Biochemist: The target is an FAD/NAD(P)-binding domain-containing protein from Diaporthales.

Target sequence: MSPDKVVDVLIIGGGPAGLTVASTIVRQLHTAIVFDTGVYRNARTEHMHGVPGFDHVDPEVFRTKAKGDILRRYETVEFKKAYIEEVKKLDNGNFQVTDGWLKVYEGRKVVLAAGVRDIMPQIEGYDYCWGRGIFHSLFLHGYEERGGESAGLFAFDGLTSTSSVSQVGNMALQLSKNLRIYTNGNDDTASEVQANAWRPDFQSRVTIEKRAIRSLRMTSYEASEVLVTLEDGTQFKESFIAHHPLIEMNGPYVEQLDLETGSQGEIKVNAPFNETSVYGVFAAGDAASQMRTVPNAIYSGSLAASGLISQLQAENVKAG

Starting minibinder sequence: ERRLTEEEAKKLLEEYYTNVRLGYSEEYGKVYKAITKDGERITFTEEARPKTEEGLREYIKYYQ

The two are predicted to dock like this:
């Protein structure tokens, strides 16, 4: 057994994914530190959906209960409010993290569960509309705007492949009578979407808009409707808009560990247990998946926990 | 590297946010409360923040 200073798992991130890893590995007596980054804000969306038992609940209620459940029953997990500035692999195969007080922690495995930030496109008004009328996930949003005349889809940044545009577009058409797909001046994307995206029964409901977007504005404080103004002054109202901005991982860990990333900037993970390109480093939640929901964070956290347990215990057997 | 005092950290946060003030929370301890450019409330904990100017600017970059 390593000295008392080495834990089994360093968990960077105290959201649903990190909490799920912690709550799972404690059942096998594994030690861990969960690092909570210490930033709290009013979410632009204040209520969870699709989480059985917690529908229409403040995410903070979920997080507080999950953390409390761990601390009430288990003694092998420590929670620290600390931003981690550095992660590195040591010569002995363990990992070292350094917090903002320059305190150092050592663990056998790392889980990256610190989430992502969205890189807002340079369109006037976009930042204000994000989370208010422009949504990443139609699993979570759009329901309240159902039955409207038109919904929008921004086919640029992280939402450009014909398969993803078709999938998200079909979800929008489930909620809206018509769909306008904006390619923001990109004719190649427009041609690809036109050629490949739609079933015959939906083609009359879909319009491709190639002109560049000049500005975006919410039409009211109480609804999700967005006024889209094109470069030539033409305007459309959309009951809601679906979009996937490009992303950046929270924290410098991708570069520090030289991790492989996917096409959208997410950390690339391997089935079945969400291990990254670096042995002993796992990723869970938004950092590893475009499906940005609490159930997916829980699921991916469970996968990472299973892989961690397997690796740790196999290594213990070999060490003797 | 030189470690920022609470007042120096507050001043640095003022470069990115408005209405930055020190506060206290039973749950979180010492905190910095601020308003984003979009008018939303944001809170940083003293305990979690990096202590150097470079570290704090990096942290703000990722979490604002």

Structural biologist: Every structure and binding outcome here is computed, not measured.

Biochemist: Binder Ile42, in the third strand, rests against target Val39 and Arg41. Does p.Ile42Phe give better predicted affinity than the starting design has?

Structural biologist: No, far poorer predicted affinity. No reliable complex emerges, so the start remains the running best. The ring is probably too bulky for the space isoleucine fills.

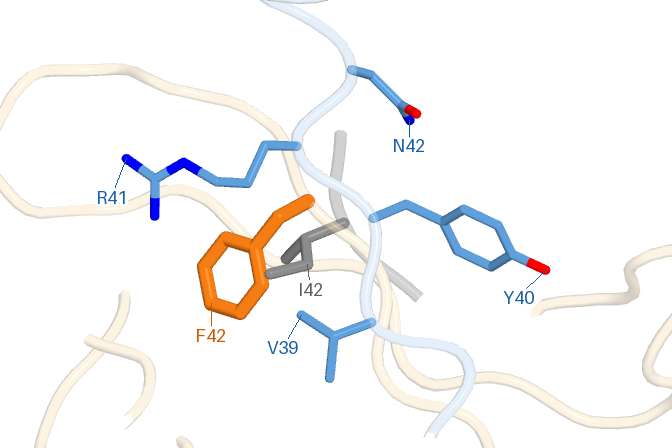
Binder p.Ile42Phe, with the old side chain gray, the new one orange and target Val39, Tyr40, Arg41 and Asn42 blue. Each close-up shows one of several predicted models, with close polar atoms joined by dashes; a bond that most other predictions lack is treated as absent in the text.

Biochemist: Binder loop residue Glu46 only grazes target Trp101. Does p.Glu46Met compromise predicted binding relative to the running best?

Structural biologist: Yes, predicted binding suffers badly, and the binder's placement becomes uncertain. Such a faint original contact doesn't explain the loss.

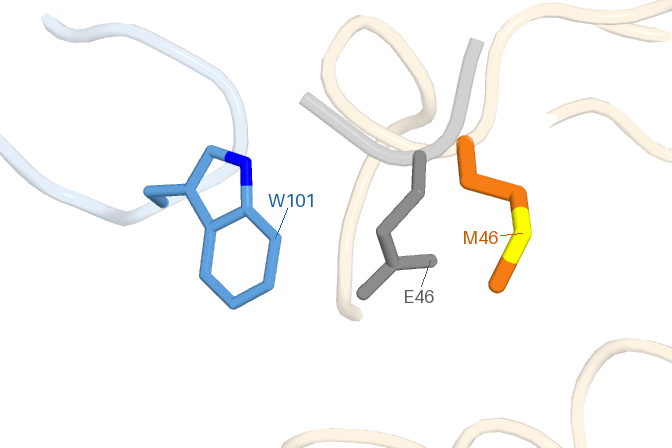
Binder p.Glu46Met beside target Trp101.

Biochemist: Binder loop residue Ala48 touches target Lys81 and Ala82 and pairs backbones with Tyr83. Binder Lys51 pairs backbones with target Gly100 and lies against it and Trp101. Is the design with p.Ala48Glu and p.Lys51Leu a better predicted binder?

Structural biologist: No, it's predicted to be much poorer, with no convincing bound arrangement. Glutamate may crowd alanine's snug site, but the two replacements' effects can't be separated.

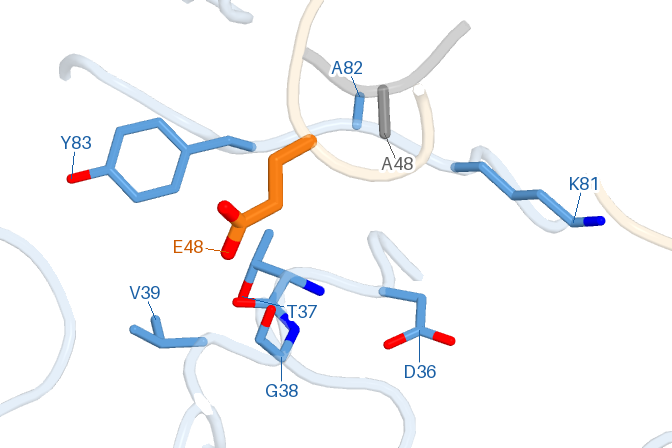
Binder p.Ala48Glu near target Lys81, Ala82 and Tyr83.

Biochemist: Binder Thr43, in the third strand, shares a backbone hydrogen bond with target Tyr40. True or false: p.Thr43Ile costs some predicted binding.

Structural biologist: True, a great deal of predicted binding is lost, and the complex is no longer dependable. Isoleucine could make the same backbone bond, so threonine's smaller size or hydroxyl may matter.

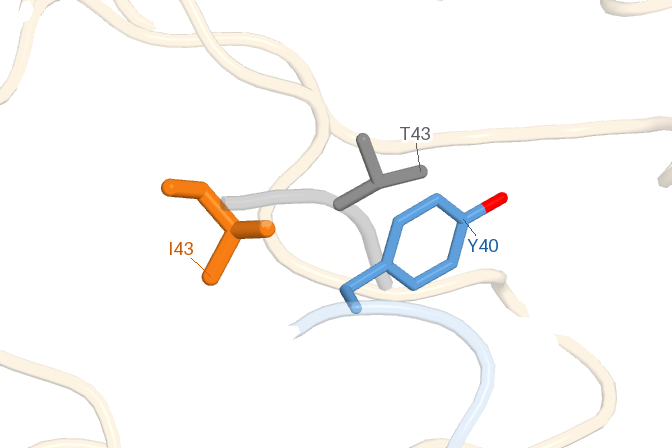
Binder p.Thr43Ile next to target Tyr40.

Biochemist: Binder Tyr63, near the chain's end, nestles against target Thr37, Val39, Tyr83 and Asn250, with a backbone hydrogen bond to target Arg41. Does p.Tyr63Ile improve predicted affinity?

Structural biologist: No, predicted affinity is poorer, and there is no trustworthy model of the new contacts. Isoleucine likely can't span the patch that the aromatic ring covers.

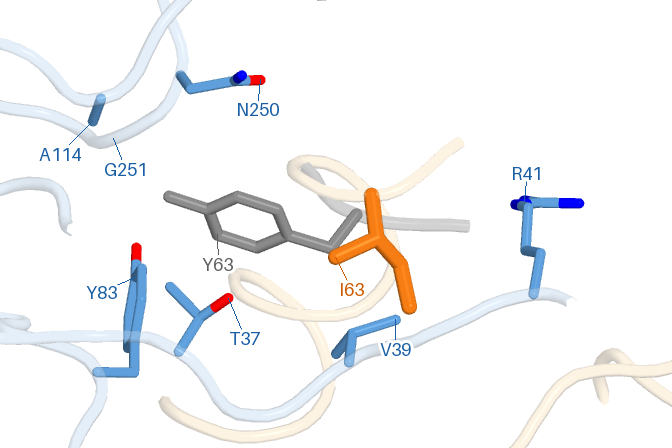
Binder p.Tyr63Ile among target Thr37, Val39, Arg41, Tyr83 and Asn250.

Biochemist: Binder Thr45, in the third strand, pairs backbones with target Gly38 and touches it and Tyr40. Does p.Thr45Ser compromise modelled binding?

Structural biologist: No, it's a predicted improvement and becomes the running best. Serine keeps both Gly38 contacts but no longer leans on Tyr40. Binder Glu27 gains a salt bridge with target Arg63 and contact with Glu60, though it also nears the target's like-charged Asp36. Dropping the methyl group may let the binder settle differently.

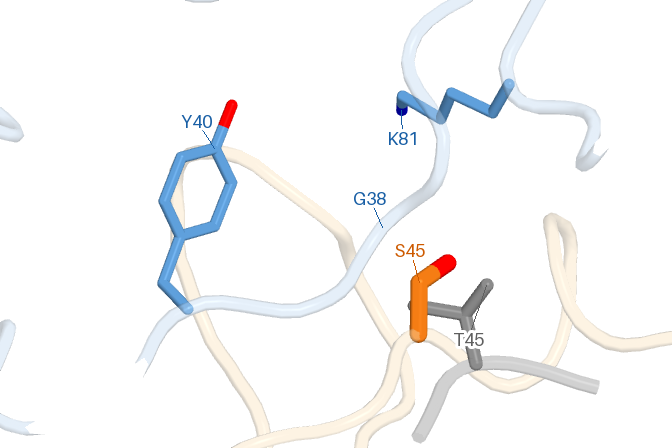
Binder p.Thr45Ser with target Gly38, Tyr40 and Lys81.

Biochemist: Binder Lys51 now rests on target Trp101, and binder Tyr62, in the second helix, on target Glu248, Gly251 and Pro252. Do p.Lys51Tyr and p.Tyr62Val together make a better predicted binder?

Structural biologist: No, a far poorer one, predicted without any clear binding position. Valine may leave tyrosine's patch uncovered, or a ring may not fit at 51; either replacement could be responsible.

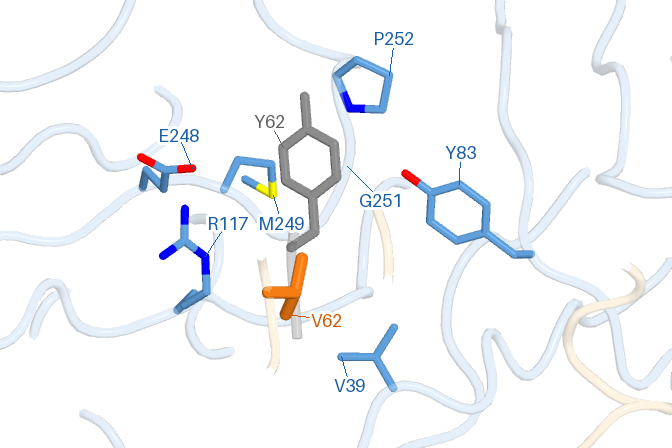
Binder p.Tyr62Val near target Glu248, Gly251 and Pro252.

Biochemist: Binder loop residue Asp38 makes a backbone hydrogen bond to target Arg132. True or false: p.Asp38Tyr sacrifices some predicted binding.

Structural biologist: False; it gains predicted binding and joins Ser45 in the running best. Tyrosine trades that bond for packing and a hydrogen bond with target Asp127, while binder Arg41 comes to rest against target Asn42. The longer, neutral side chain probably suits an acidic neighbour that aspartate would repel.

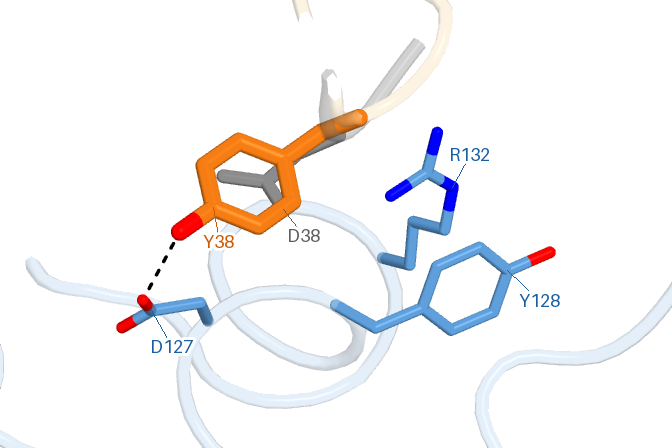
Binder p.Asp38Tyr with target Asp127, Tyr128 and Arg132.

Biochemist: Binder Arg3, in the opening loop, lies against target Trp101. Does p.Arg3Glu give better predicted affinity than the running best?

Structural biologist: No, poorer predicted affinity. Glutamate still touches Trp101, so the contacts don't explain it. A negative charge may be less welcome beside the electron-rich indole ring.

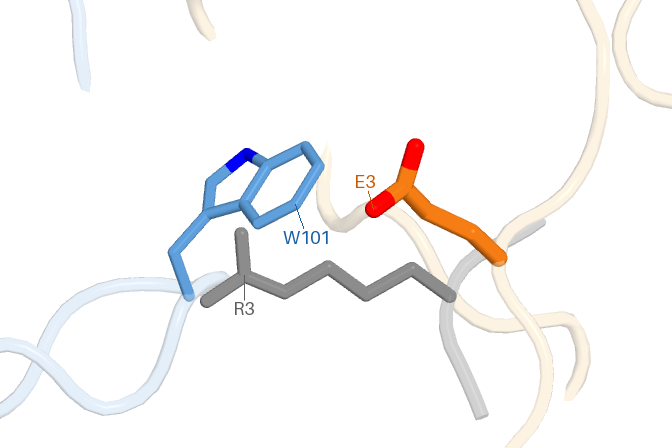
Binder p.Arg3Glu beside target Trp101.

Biochemist: The binder's terminal Gln64 just brushes target Arg41 and Arg117. Does p.Gln64Asp compromise predicted binding?

Structural biologist: Yes, binding is expected to weaken. Aspartate stays at the fringe of both arginines and forms no salt bridge, leaving the cause unclear.

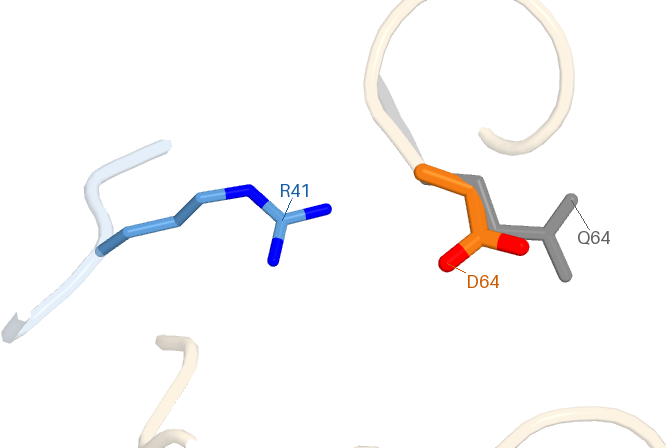
Binder p.Gln64Asp near target Arg41.

Biochemist: Binder Arg3 contacts target Trp101. Binder Tyr59, in the second helix, sits against target Val39 and Tyr83 and hydrogen-bonds to the backbone of target Thr37. Is the design with p.Arg3Phe and p.Tyr59Phe a better predicted binder?

Structural biologist: Yes, it's predicted to be the better binder, and both replacements carry forward. Binder Phe3 covers target Trp101 and Leu102, while binder Phe59 keeps its packing without the hydrogen bond. Backbone hydrogen bonds from binder Glu27 to target Lys81 and binder Tyr63 to target Arg41 also disappear. Added hydrophobic contact may outweigh these losses, but neither replacement can take the credit alone.

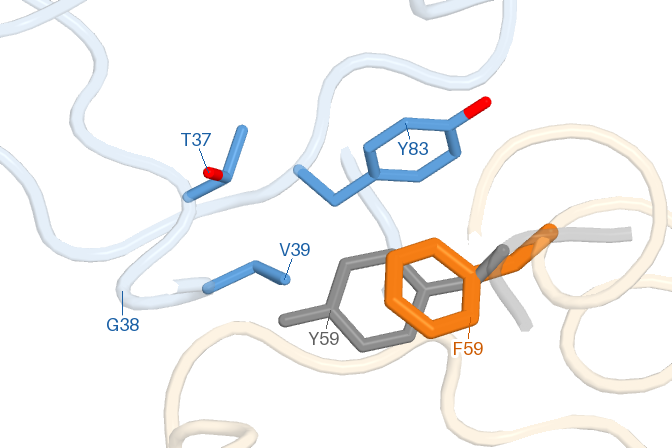
Binder p.Tyr59Phe with target Thr37, Gly38, Val39 and Tyr83.

Biochemist: Binder Arg41, in the third strand, pairs backbones with target Asn42. True or false: p.Arg41Lys costs predicted binding.

Structural biologist: False; predicted binding is about the same, and the running best keeps arginine. Lysine only skims target Tyr40, Arg41 and Asn42, and binder Ser45 loses its contacts with target Gly38. The similar, positively charged side chain may be tolerated, though it's unclear why those losses cost so little.

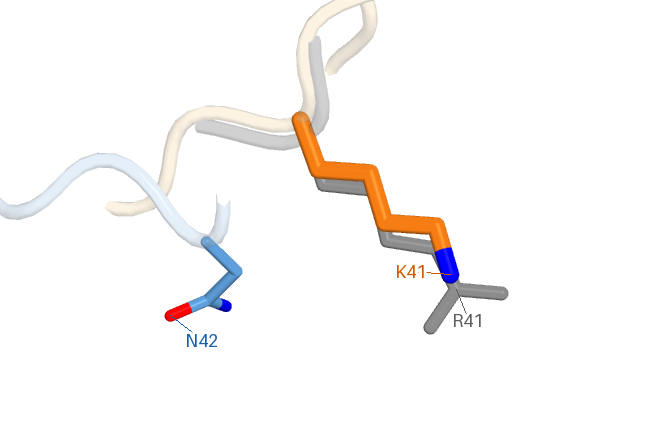
Binder p.Arg41Lys next to target Asn42.

Biochemist: Binder Gly55, in the second helix, hardly reaches target Glu85. Does p.Gly55Ile raise predicted affinity?

Structural biologist: No, predicted affinity falls sharply, and the binder can't be placed reliably. There is probably no room for a branched side chain here.

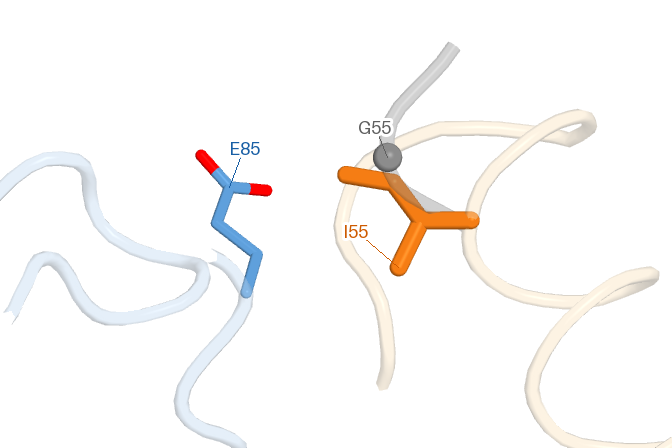
Binder p.Gly55Ile beside target Glu85.

Biochemist: Binder loop residue Pro50 presses against target Tyr83 and Glu85. Does p.Pro50Asn compromise modelled binding?

Structural biologist: Yes, the predicted loss is large. Asparagine touches target Tyr83 and Gly100 and hydrogen-bonds to Glu85. Binder Tyr63 regains its bond to target Arg41, while binder Ser45 lets go of target Gly38. That last loss is tolerated with p.Arg41Lys, so a likelier cause is that the loop needs proline's rigidity.

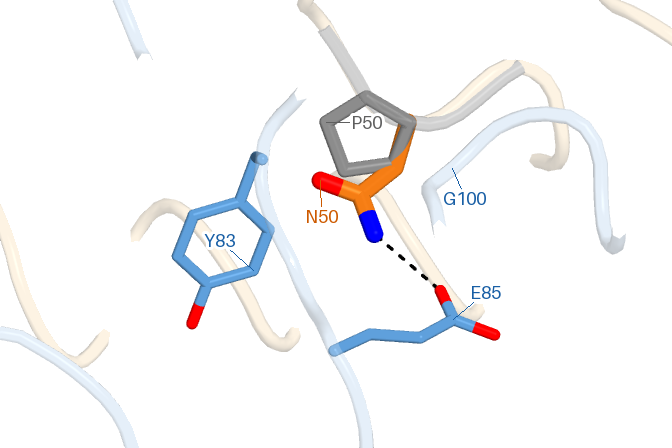
Binder p.Pro50Asn with target Tyr83, Glu85 and Gly100.

Biochemist: Binder Tyr28, in the second strand, hydrogen-bonds to target Asp36 and lies across it, Gly38 and Tyr40. Is the p.Tyr28Phe version a better predicted binder?

Structural biologist: No, they're predicted to be on par, so tyrosine stays. Phenylalanine keeps the packing without the hydrogen bond, suggesting the hydroxyl is dispensable. Binder Ser45 leaves target Gly38 to pair backbones with Thr37, and binder Ile42 loses its packing against target Arg41.

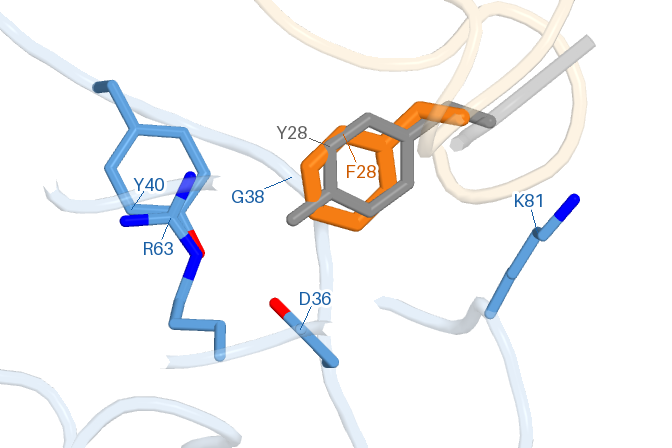
Binder p.Tyr28Phe near target Asp36, Gly38 and Tyr40.

Biochemist: Which design ranks highest overall?

Structural biologist: The one carrying p.Arg3Phe, p.Asp38Tyr, p.Thr45Ser and p.Tyr59Phe. It is predicted to bind far better than the start, with a confidently modelled interface.

Its sequence: ERFLTEEEAKKLLEEYYTNVRLGYSEEYGKVYKAITKYGERITFSEEARPKTEEGLREFIKYYQ

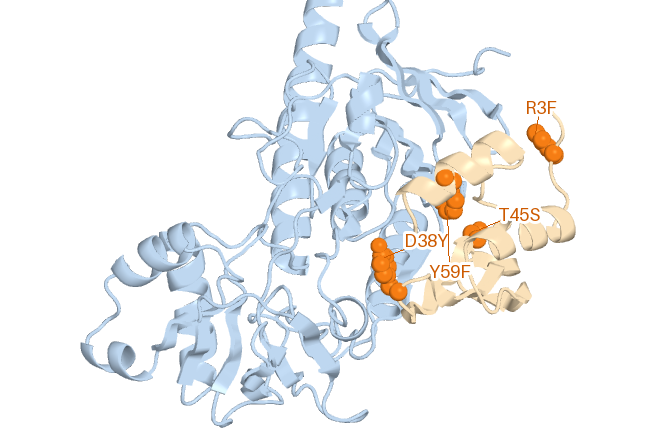
The whole final complex, with the target pale blue, the binder pale orange and side chains that differ from the start as orange spheres.

Biochemist: What does this target want from a binder?

Structural biologist: The predictions favor a strand whose backbone, at binder positions 41, 43 and 45, pairs with target Asn42, Tyr40 and Gly38. Along it, they favor arginine or lysine at 41, isoleucine at 42, threonine at 43 and the small serine at 45.

Around that strand they favor aromatic rings: binder Phe59 and Tyr63 on target Val39 and Tyr83, binder Tyr62 on target Gly251 and Pro252, binder Phe3 on target Trp101 and Leu102, binder Tyr38 by target Asp127, and tyrosine or phenylalanine at binder position 28. The binder loop holding Ala48, Pro50 and Lys51 adds contacts around target Tyr83 and Trp101. The evidence for Phe3, Ala48, Lys51, Phe59 and Tyr62 comes only from paired replacements.

In the binder, the predictions argue against extra bulk at 42, 43 and 55, acidic residues at 3 and 64, methionine at 46, and giving up Pro50 or the ring at 63.